# Side-chain substitutions in an antibody Fv designed against ZapA

The target was the cell division protein ZapA from Prevotellaceae, in a sequence that may represent a single domain. Its site comprised a largely hydrophobic helical surface and an adjoining basic loop.

Target sequence: MAEENNKLHIKLHVYDTDISVNVLRDDEAYYRRAAKLITDTVNTYAAVFKGRKTDKELLYMALIDIALRFEKESGRNDTAPYSDILGKLTSEIEEALK

Starting Fv, with each chain numbered sequentially: VH: EVQLVESGGGLVQPKGSLKLSCAASGFTFSSHIMNWVRQAPGKGLEWVARIDSKSSNYATYYADSVKDRFTISRDDSQSMLYLQMNNLKTEDTAMYYCVRTFELKLALLNLEYFDYWGQGTLVTVSA VL: DIQMTQSTSSLSASLGDRVTISCRASQDVDYNVNWYQQKPDGTVKVLIYYADHLQSGVPSRFSGSGSGTDYSLTISNLEQEDIATYFCQQSYTVLATFGGGTKLEIK

Predicted structure:
């Protein structure tokens, strides 16, 4: 019962689709920002192309756009030490939850 | 509001030099591509030079008609755009406009247009 | 360089008319065409960008169309304030080029 207080069932509106997910309270803002980022990116391409692209094409264009931002950020950051720290923290959290 | 105010025009002899200035206000100058566009009397518009924003390392581009004679530069701390014109010719006689580029730059699309224009400053190259 | 050709250098029309101004690029510019209005006092503003997008604050009687090498600006319901010279411009390359302009006069 106490564990359920940290979780939310939310509905994300992403472009033209609703997606239901269960999230930690501390993560809700990230999920809503991600949904907004996807929606804004799709709508930007849709507005420029004015019906000259299908919804599927627009979604892939937005996906490539966002994936490139992620790949450039990963390439700019040396994530090896950071990944080690996250692995250690994840293990400590899992142990505490036993 | 965006404002672009040119100055430094005037009468100059062939082979002379002149430096134009443009004072910009109402926007973050360092984040915008800037241009000079000219119009000879009774003629159409001719793009002259471009200088990119700080994020694109201030790359510069010139029309063939002015290459090696004109130098575009900017001072972001003063929000100033400049055009140094050397070895002037009579065909350089024109109204010179300071012009801002609007850019929408996405991973799969880049579009640009000249969204704000100054009033112009007149350069006359005459013996 | 990409050449932009406006074959009509001047045009006369009556108030309320529909006017179309043409622009041809020397190569495919993939909708990268912008349209500018220069008033008689010399002031210049953008009307249309990316072939068919209306700039904010520009009346809806202005519209753009075209693809490939052929583009046009249409003014419906012509008004006295539309007396101006209209220029197309390609933005496909960083080396911008303009058409020669089309001067619009009201009869």
């Amino acid at each position: 019962m106490a564990e359920e207080n940290n979780k939310l069932h939310i509905k994300l509106h992403v472009y033209d689709t609703d997606i239901s997910v269960n999230v930690l309270r501390d993560d809700e803002a990230y999920y809503r920002r991600a949904a907004k980022l996807i929606t804004d990116t799709v709508n930007t391409y849709a507005a420029v192309f004015k019906g000259r692209k299908t919804d599927k094409e627009l979604l892939y264009m937005a996906l490539i756009d966002i994936a490139l931002r992620f790949e450039k950020e990963s390439g700019r950051n040396d994530t090896a030490p950071y990944s080690d720290i996250l692995g250690k923290l994840t293990s400590e959290i899992e142990e505490a939850l036993k | 509001e965006v404002q672009l105010v040119e100055s430094g025009g005037g009468l100059v002899q062939p082979k002379g030099s002149l430096k134009l200035s443009c004072a910009a206000s109402g926007f973050t100058f360092s984040s915008h591509i800037m241009n000079w566009v000219r119009q000879a009397p009774g003629k159409g518009l001719e793009w002259v030079a471009r200088i990119d924003s700080k994020s694109s390392n201030y790359a510069t581009y010139y029309a063939d008609s002015v290459k090696d004679r004109f130098t575009i530069s900017r001072d972001d701390s003063q929000s100033m755009l400049y055009l140094q014109m050397n070895n002037l010719k009579t065909e350089d006689t024109a109204m010179y406009y300071c012009v801002r580029t609007f850019e929408l730059k996405l991973a799969l699309l880049n579009l640009e247009y000249f969204d704000y224009w100054g009033q112009g400053t007149l350069v006359t190259v005459s013996a | 360089d990409i050449q932009m050709t406006q074959s009509t250098s001047s045009l006369s029309a009556s108030l309320g008319d529909r006017v179309t101004i043409s622009c041809r690029a020397s190569q495919d510019v993939d909708y990268n065409v912008n349209w500018y209005q220069q008033k008689p006092d010399g002031t210049v503003k953008v009307l249309i960008y990316y072939a068919d997008h209306l700039q904010s604050g520009v009346p809806s009687r202005f519209s753009g169309s075209g693809s490939g090498t052929d583009y046009s600006l249409t003014i419906s319901n012509l008004e006295q304030e539309d007396i101006a010279t209209y220029f197309c411009q390609q933005s496909y390359t960083v080396l911008a080029t303009f058409g020669g302009g089309t001067k619009l006069e009201i009869k």

All structures and outcomes described here are computational predictions, untested by experiment.

In the starting model, heavy Leu106, Ala107, Leu108, Leu109 and Leu111 of CDR-H3 covered the target's helices. Light Tyr31 of CDR-L1 and Tyr50, Asp52 and His53 of CDR-L2 lay around target Val48, Lys50 and Arg52. Each variant was compared with its parent, the best design up to that point.

## Heavy A107N and L108I

Heavy A107N with L108I gave a large predicted loss and no reliable pose. In the parent, heavy Ala107 made backbone hydrogen bonds to target Tyr45 and Asp65, while heavy Leu108 packed against target Tyr45, Met61 and Ile64. A larger polar residue beside a β-branched one may have distorted this stretch.

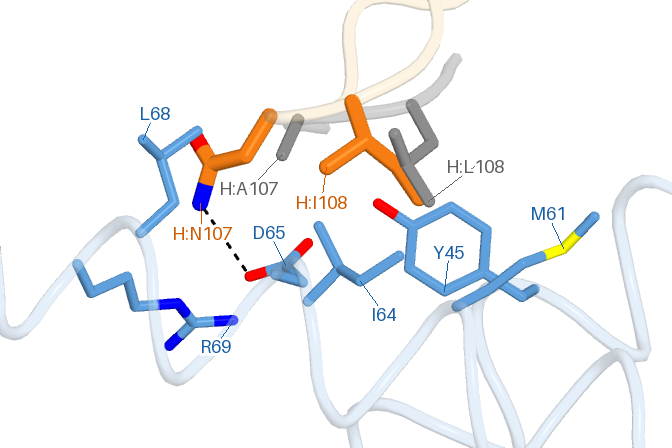
Heavy A107N and L108I near target Tyr45, Met61 and Asp65, with old side chains gray, new ones orange and target residues blue. Throughout, dashed lines are the polar contacts of just the one model drawn; some don't hold up in repeat predictions, and the text doesn't count them.

## Heavy L106W and light Y31L

The variant carrying heavy L106W and light Y31L came out far behind in the prediction and could not be placed with confidence. Heavy Leu106 had rested on target Thr44 and Tyr45, where an indole may be too bulky. Light Leu31 also lacked the ring that had lain against target Arg52.

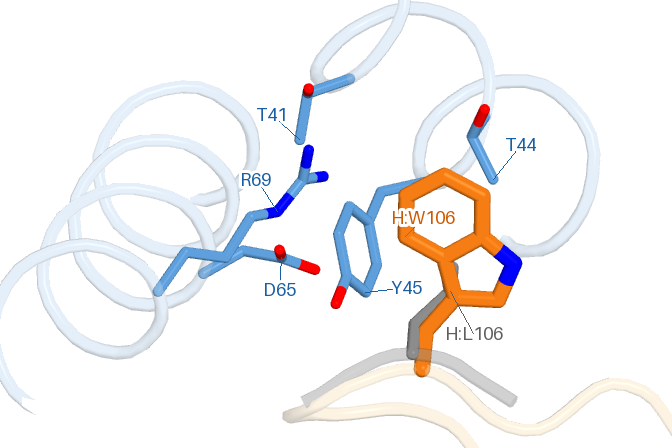
Heavy L106W beside target Thr44 and Tyr45.

## Heavy A107S and L108A

Combining heavy A107S and L108A was predicted to destabilize the complex severely, leaving the pose uncertain. Serine added a hydroxyl near target Asp65, while alanine removed most of the side chain that had reached target Met61 and Ile64, plausibly leaving a cavity.

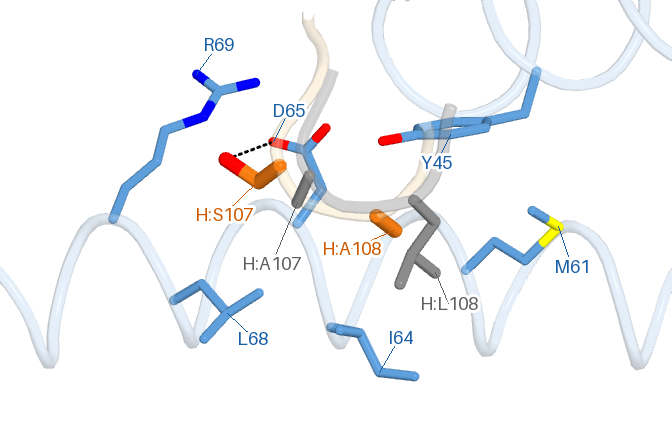
Heavy A107S and L108A near target Tyr45, Met61, Ile64 and Asp65.

## Heavy L111N and light D52S

With heavy L111N and light D52S, the Fv was expected to be a much weaker binder. No dependable pose emerged, but the substitutions removed both a hydrophobic partner of target Val48 and the carboxylate that had formed a salt bridge with target Arg52. Either could have mattered.

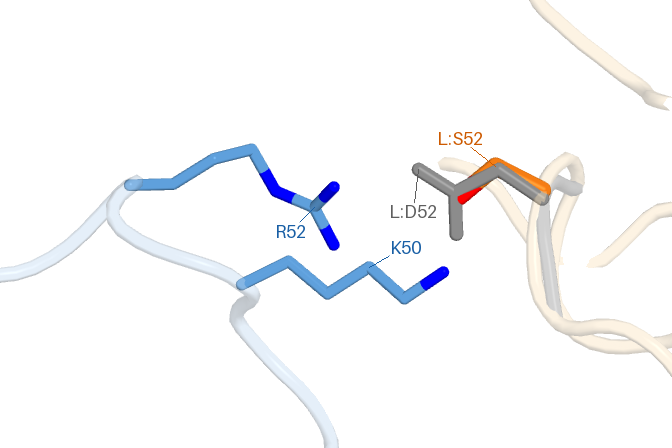
Light D52S, overlaid on the parent's pose, near target Lys50 and Arg52.

## Heavy L108Q and light Y31Q

A large predicted loss followed heavy L108Q and light Y31Q, with no convincing placement. Glutamine at heavy 108 would bring an amide against the nonpolar target Met61 and Ile64, probably at a desolvation cost, and light 31 lost its aromatic face for target Arg52.

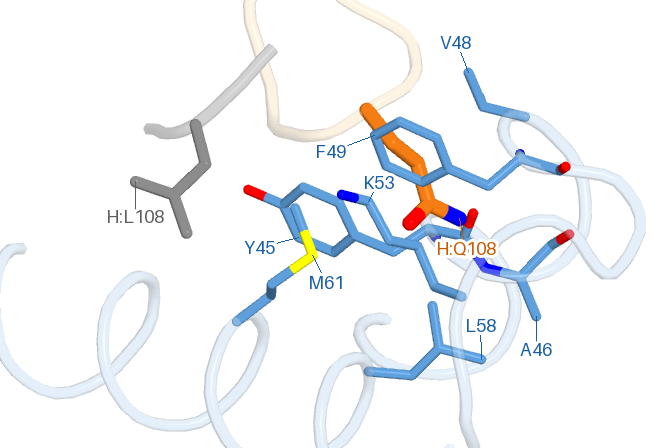
Heavy L108Q, superimposed on the parent's pose, near target Tyr45, Phe49 and Met61.

## Heavy L108I and light D52W

Heavy L108I paired with light D52W came out behind in the prediction. Heavy Ile108 kept leucine's packing partners but lost the backbone hydrogen bond to target Tyr45. Light Trp52 spread over target Val48, Phe49, Lys50 and Arg52, without aspartate's salt bridge or backbone hydrogen bond, and light Tyr31 lost contact with target Arg52. The added packing apparently did not compensate.

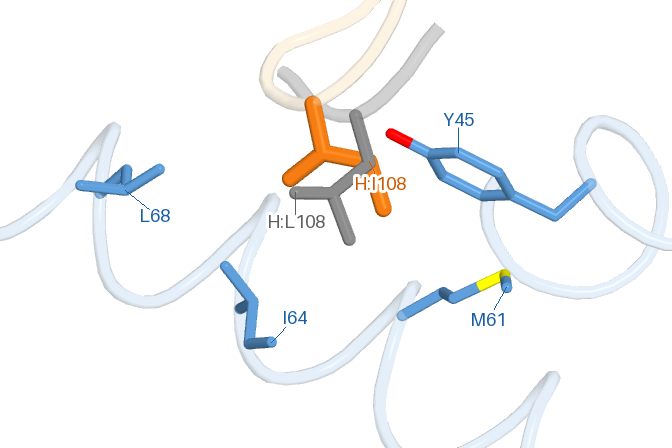
Heavy L108I against target Tyr45, Met61 and Ile64.

## Light Y31F and D52N

Light Y31F and D52N left the prediction essentially unchanged. Light Phe31 still packed on target Arg52, suggesting that the hydroxyl was dispensable. Light Asn52 only grazed target Lys50, giving up the salt bridge and backbone hydrogen bond, while heavy Leu104 reached target Thr44. The charge pair thus seemed inessential, perhaps because it competed with water.

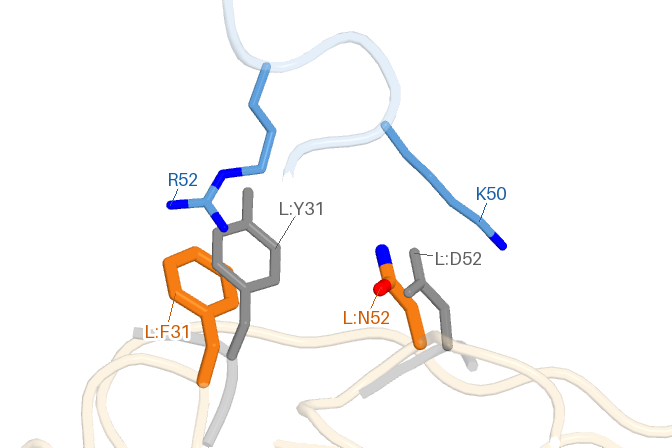
Light Y31F and D52N near target Lys50 and Arg52.

## Heavy L108D and light H53M

Heavy L108D and light H53M were predicted to destabilize the complex greatly, and the pose was unresolved. Aspartate would place a charge in a hydrophobic patch. Methionine could not reproduce the hydrogen bond from light His53 to the backbone of target Ala47.

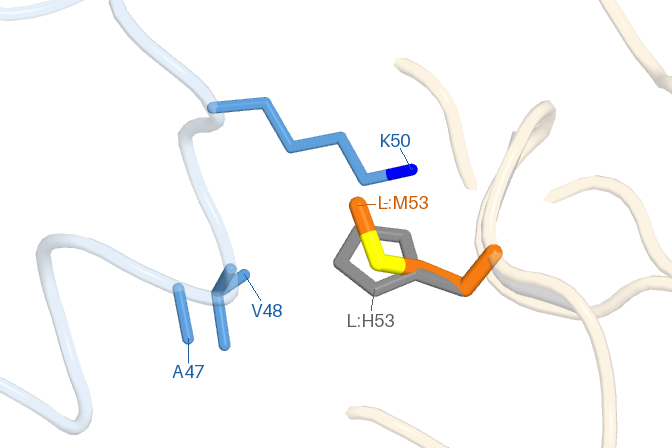
Light H53M, laid onto the parent's pose, near target Ala47, Val48 and Lys50.

## Light Y31F and Y50P

The variant with light Y31F and Y50P was expected to be a weaker binder. Light Phe31 again packed on target Arg52, but light Pro50 abandoned target Val48 and merely brushed Arg52. Light Asp52 lost its backbone hydrogen bond to target Lys50, and light His53 shifted its packing from Lys50 to Ala47. Heavy Leu104 and Leu109 gained contacts with target Thr44 and Tyr45, respectively. Since Y31F had appeared in a neutral variant, proline was the likelier cause, perhaps by reshaping CDR-L2.

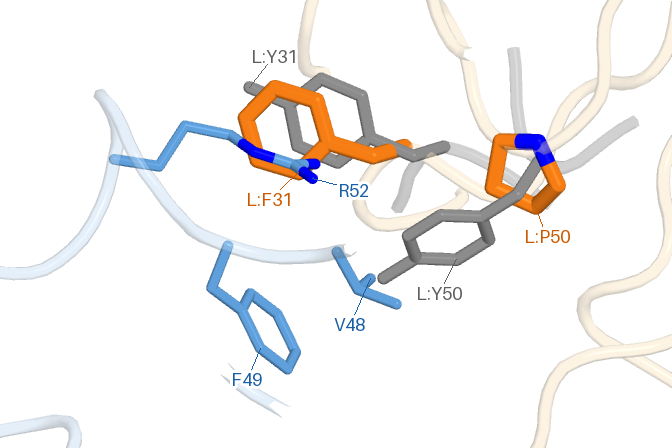
Light Y31F and Y50P near target Val48, Phe49 and Arg52.

## Heavy L108Q and light Y31S

Heavy L108Q with light Y31S fell far behind in the prediction, without a trustworthy pose. As in the earlier glutamine variant, a polar group at heavy 108 coincided with loss of the ring beside target Arg52, so the two effects could not be separated.

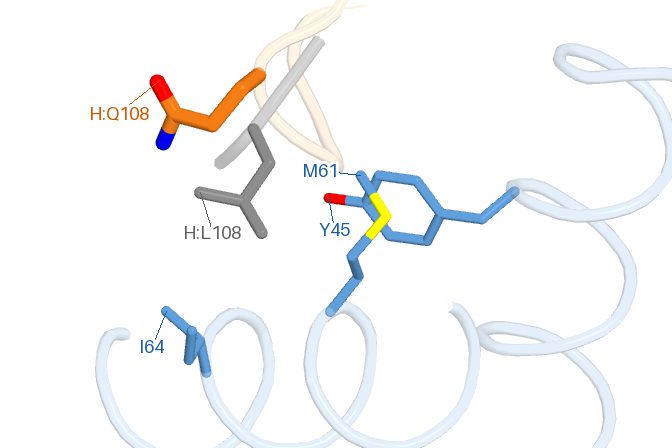
Heavy L108Q, overlaid on the parent's pose, against target Tyr45, Met61 and Ile64.

## Heavy A107W and light Y50W

Introducing heavy A107W and light Y50W produced a predicted loss and an uncertain binding mode. Heavy Ala107 had sat close against target Asp65, and light Tyr50 against target Val48. Either position may have lacked room for tryptophan.

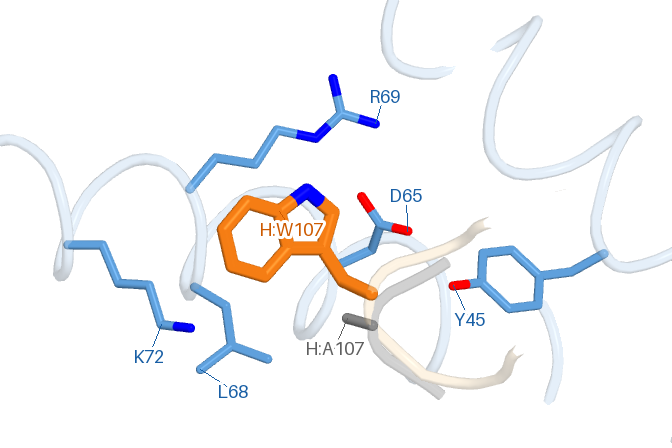
Heavy A107W near target Tyr45, Asp65 and Leu68.

## Heavy L106I and light Y50K

Heavy L106I and light Y50K were expected to make a far weaker binder, for which no reliable pose was found. Isoleucine altered the branching beside target Thr44 and Tyr45. Lysine replaced the ring on target Val48 with a positive charge, possibly repelled by the target's basic loop.

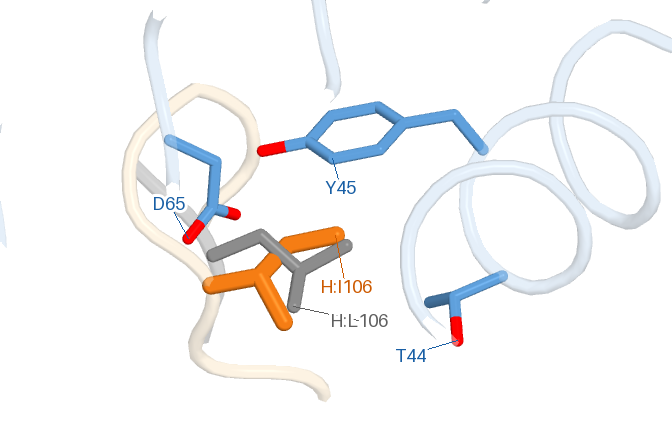
Heavy L106I beside target Thr44 and Tyr45.

## Heavy L108W and L109V

Heavy L108W with L109V gave a predicted gain, and this variant became the parent. Heavy Trp108 retained the backbone hydrogen bond to target Tyr45 and the packing on Tyr45, Met61 and Ile64, and added a hydrogen bond to the backbone of Met61. Heavy Val109 still touched target Val48. The gain came although heavy Leu106 left target Thr44 and light Asp52 lost its salt bridge. An indole, offering both a broad nonpolar face and a hydrogen-bond donor, was a plausible explanation, though valine may have contributed.

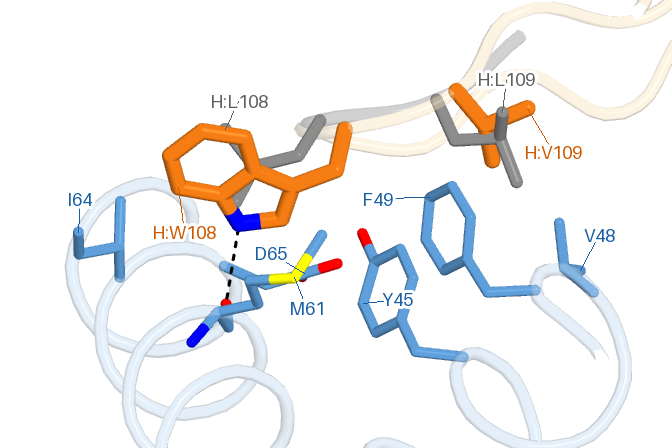
Heavy L108W and L109V near target Tyr45, Val48, Met61 and Ile64.

## Light D52N and V94T

On the new parent, light D52N and V94T made no appreciable difference to the prediction. Light Asn52 kept the backbone hydrogen bond to target Lys50 but no longer packed against it, and there was no salt bridge left to lose. Light 94, in CDR-L3, made no persistent target contact as either residue.

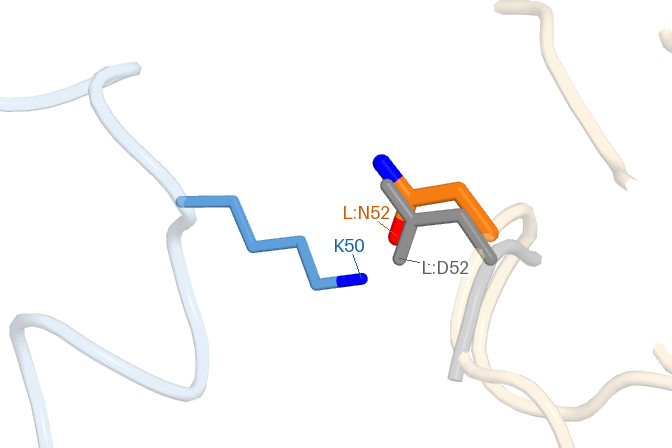
Light D52N beside target Lys50.

## Heavy Y113R and light D52N

Heavy Y113R with light D52N came out ahead in the prediction, and both were kept. Light Asn52 again held target Lys50 through its backbone hydrogen bond alone, while neither residue at heavy 113 consistently touched the target. Heavy Leu106 regained target Thr44 and heavy Leu111 regained target Val48, whereas heavy Val109 left Val48 and heavy Trp108 lost its backbone hydrogen bond to target Tyr45.

These exchanges did not clearly explain the gain. Because D52N had twice appeared in neutral variants, Y113R may have acted indirectly on the CDR-H3 conformation, but it was never tested alone.

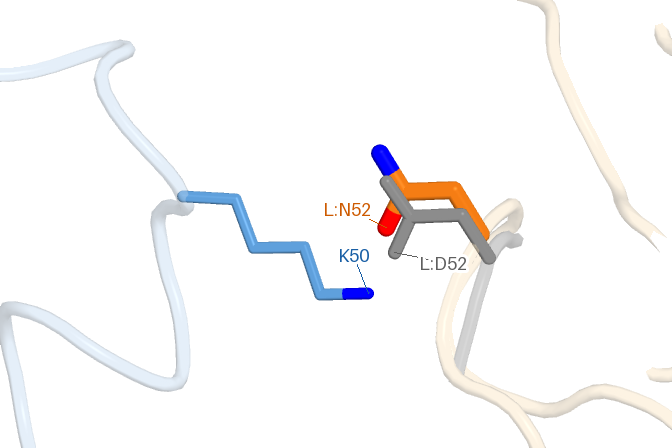
Light D52N next to target Lys50.

## The resulting design

The best design carried heavy L108W, L109V and Y113R with light D52N. It came out far ahead of the starting Fv in the prediction, with a moderately confident interface.

Final sequence: VH: EVQLVESGGGLVQPKGSLKLSCAASGFTFSSHIMNWVRQAPGKGLEWVARIDSKSSNYATYYADSVKDRFTISRDDSQSMLYLQMNNLKTEDTAMYYCVRTFELKLAWVNLERFDYWGQGTLVTVSA VL: DIQMTQSTSSLSASLGDRVTISCRASQDVDYNVNWYQQKPDGTVKVLIYYANHLQSGVPSRFSGSGSGTDYSLTISNLEQEDIATYFCQQSYTVLATFGGGTKLEIK

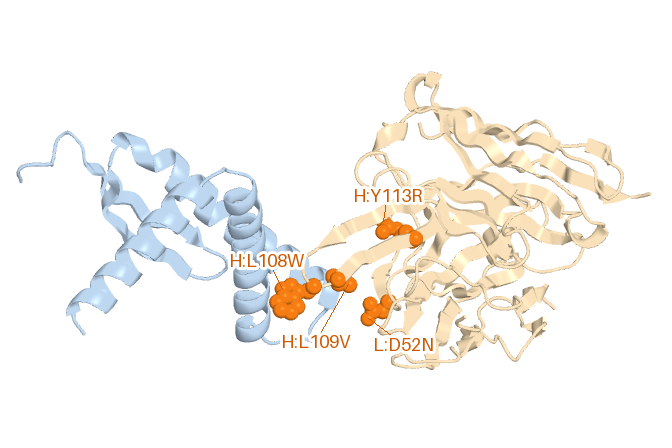
The final complex, with the target pale blue, the binder pale orange and the substituted side chains as orange spheres.

## What the predictions favored at this site

Since substitutions were always paired, preferences at single positions remain inferences. On the helices, the predictions favored a large hydrophobic residue at heavy 108, with tryptophan covering target Tyr45, Met61 and Ile64 and hydrogen bonding to the Met61 backbone. Beside it, they favored a small alanine at heavy 107 against target Asp65, and leucines at heavy 106 and 111 for target Thr44 and Val48, respectively.

Toward the basic loop, they favored an aromatic ring at light 31 against target Arg52, tyrosine at light 50 to pack on target Val48 and hydrogen bond to Arg52, and histidine at light 53 to hydrogen bond to the backbone of target Ala47 and Val48. Light 52 did not need a negative charge, as asparagine could maintain the backbone hydrogen bond to target Lys50.

The changes to avoid, judging from the predicted losses, were small, polar, charged or β-branched residues at heavy 108, added bulk at heavy 106 or 107, loss of the ring at light 31, and proline, lysine or tryptophan at light 50.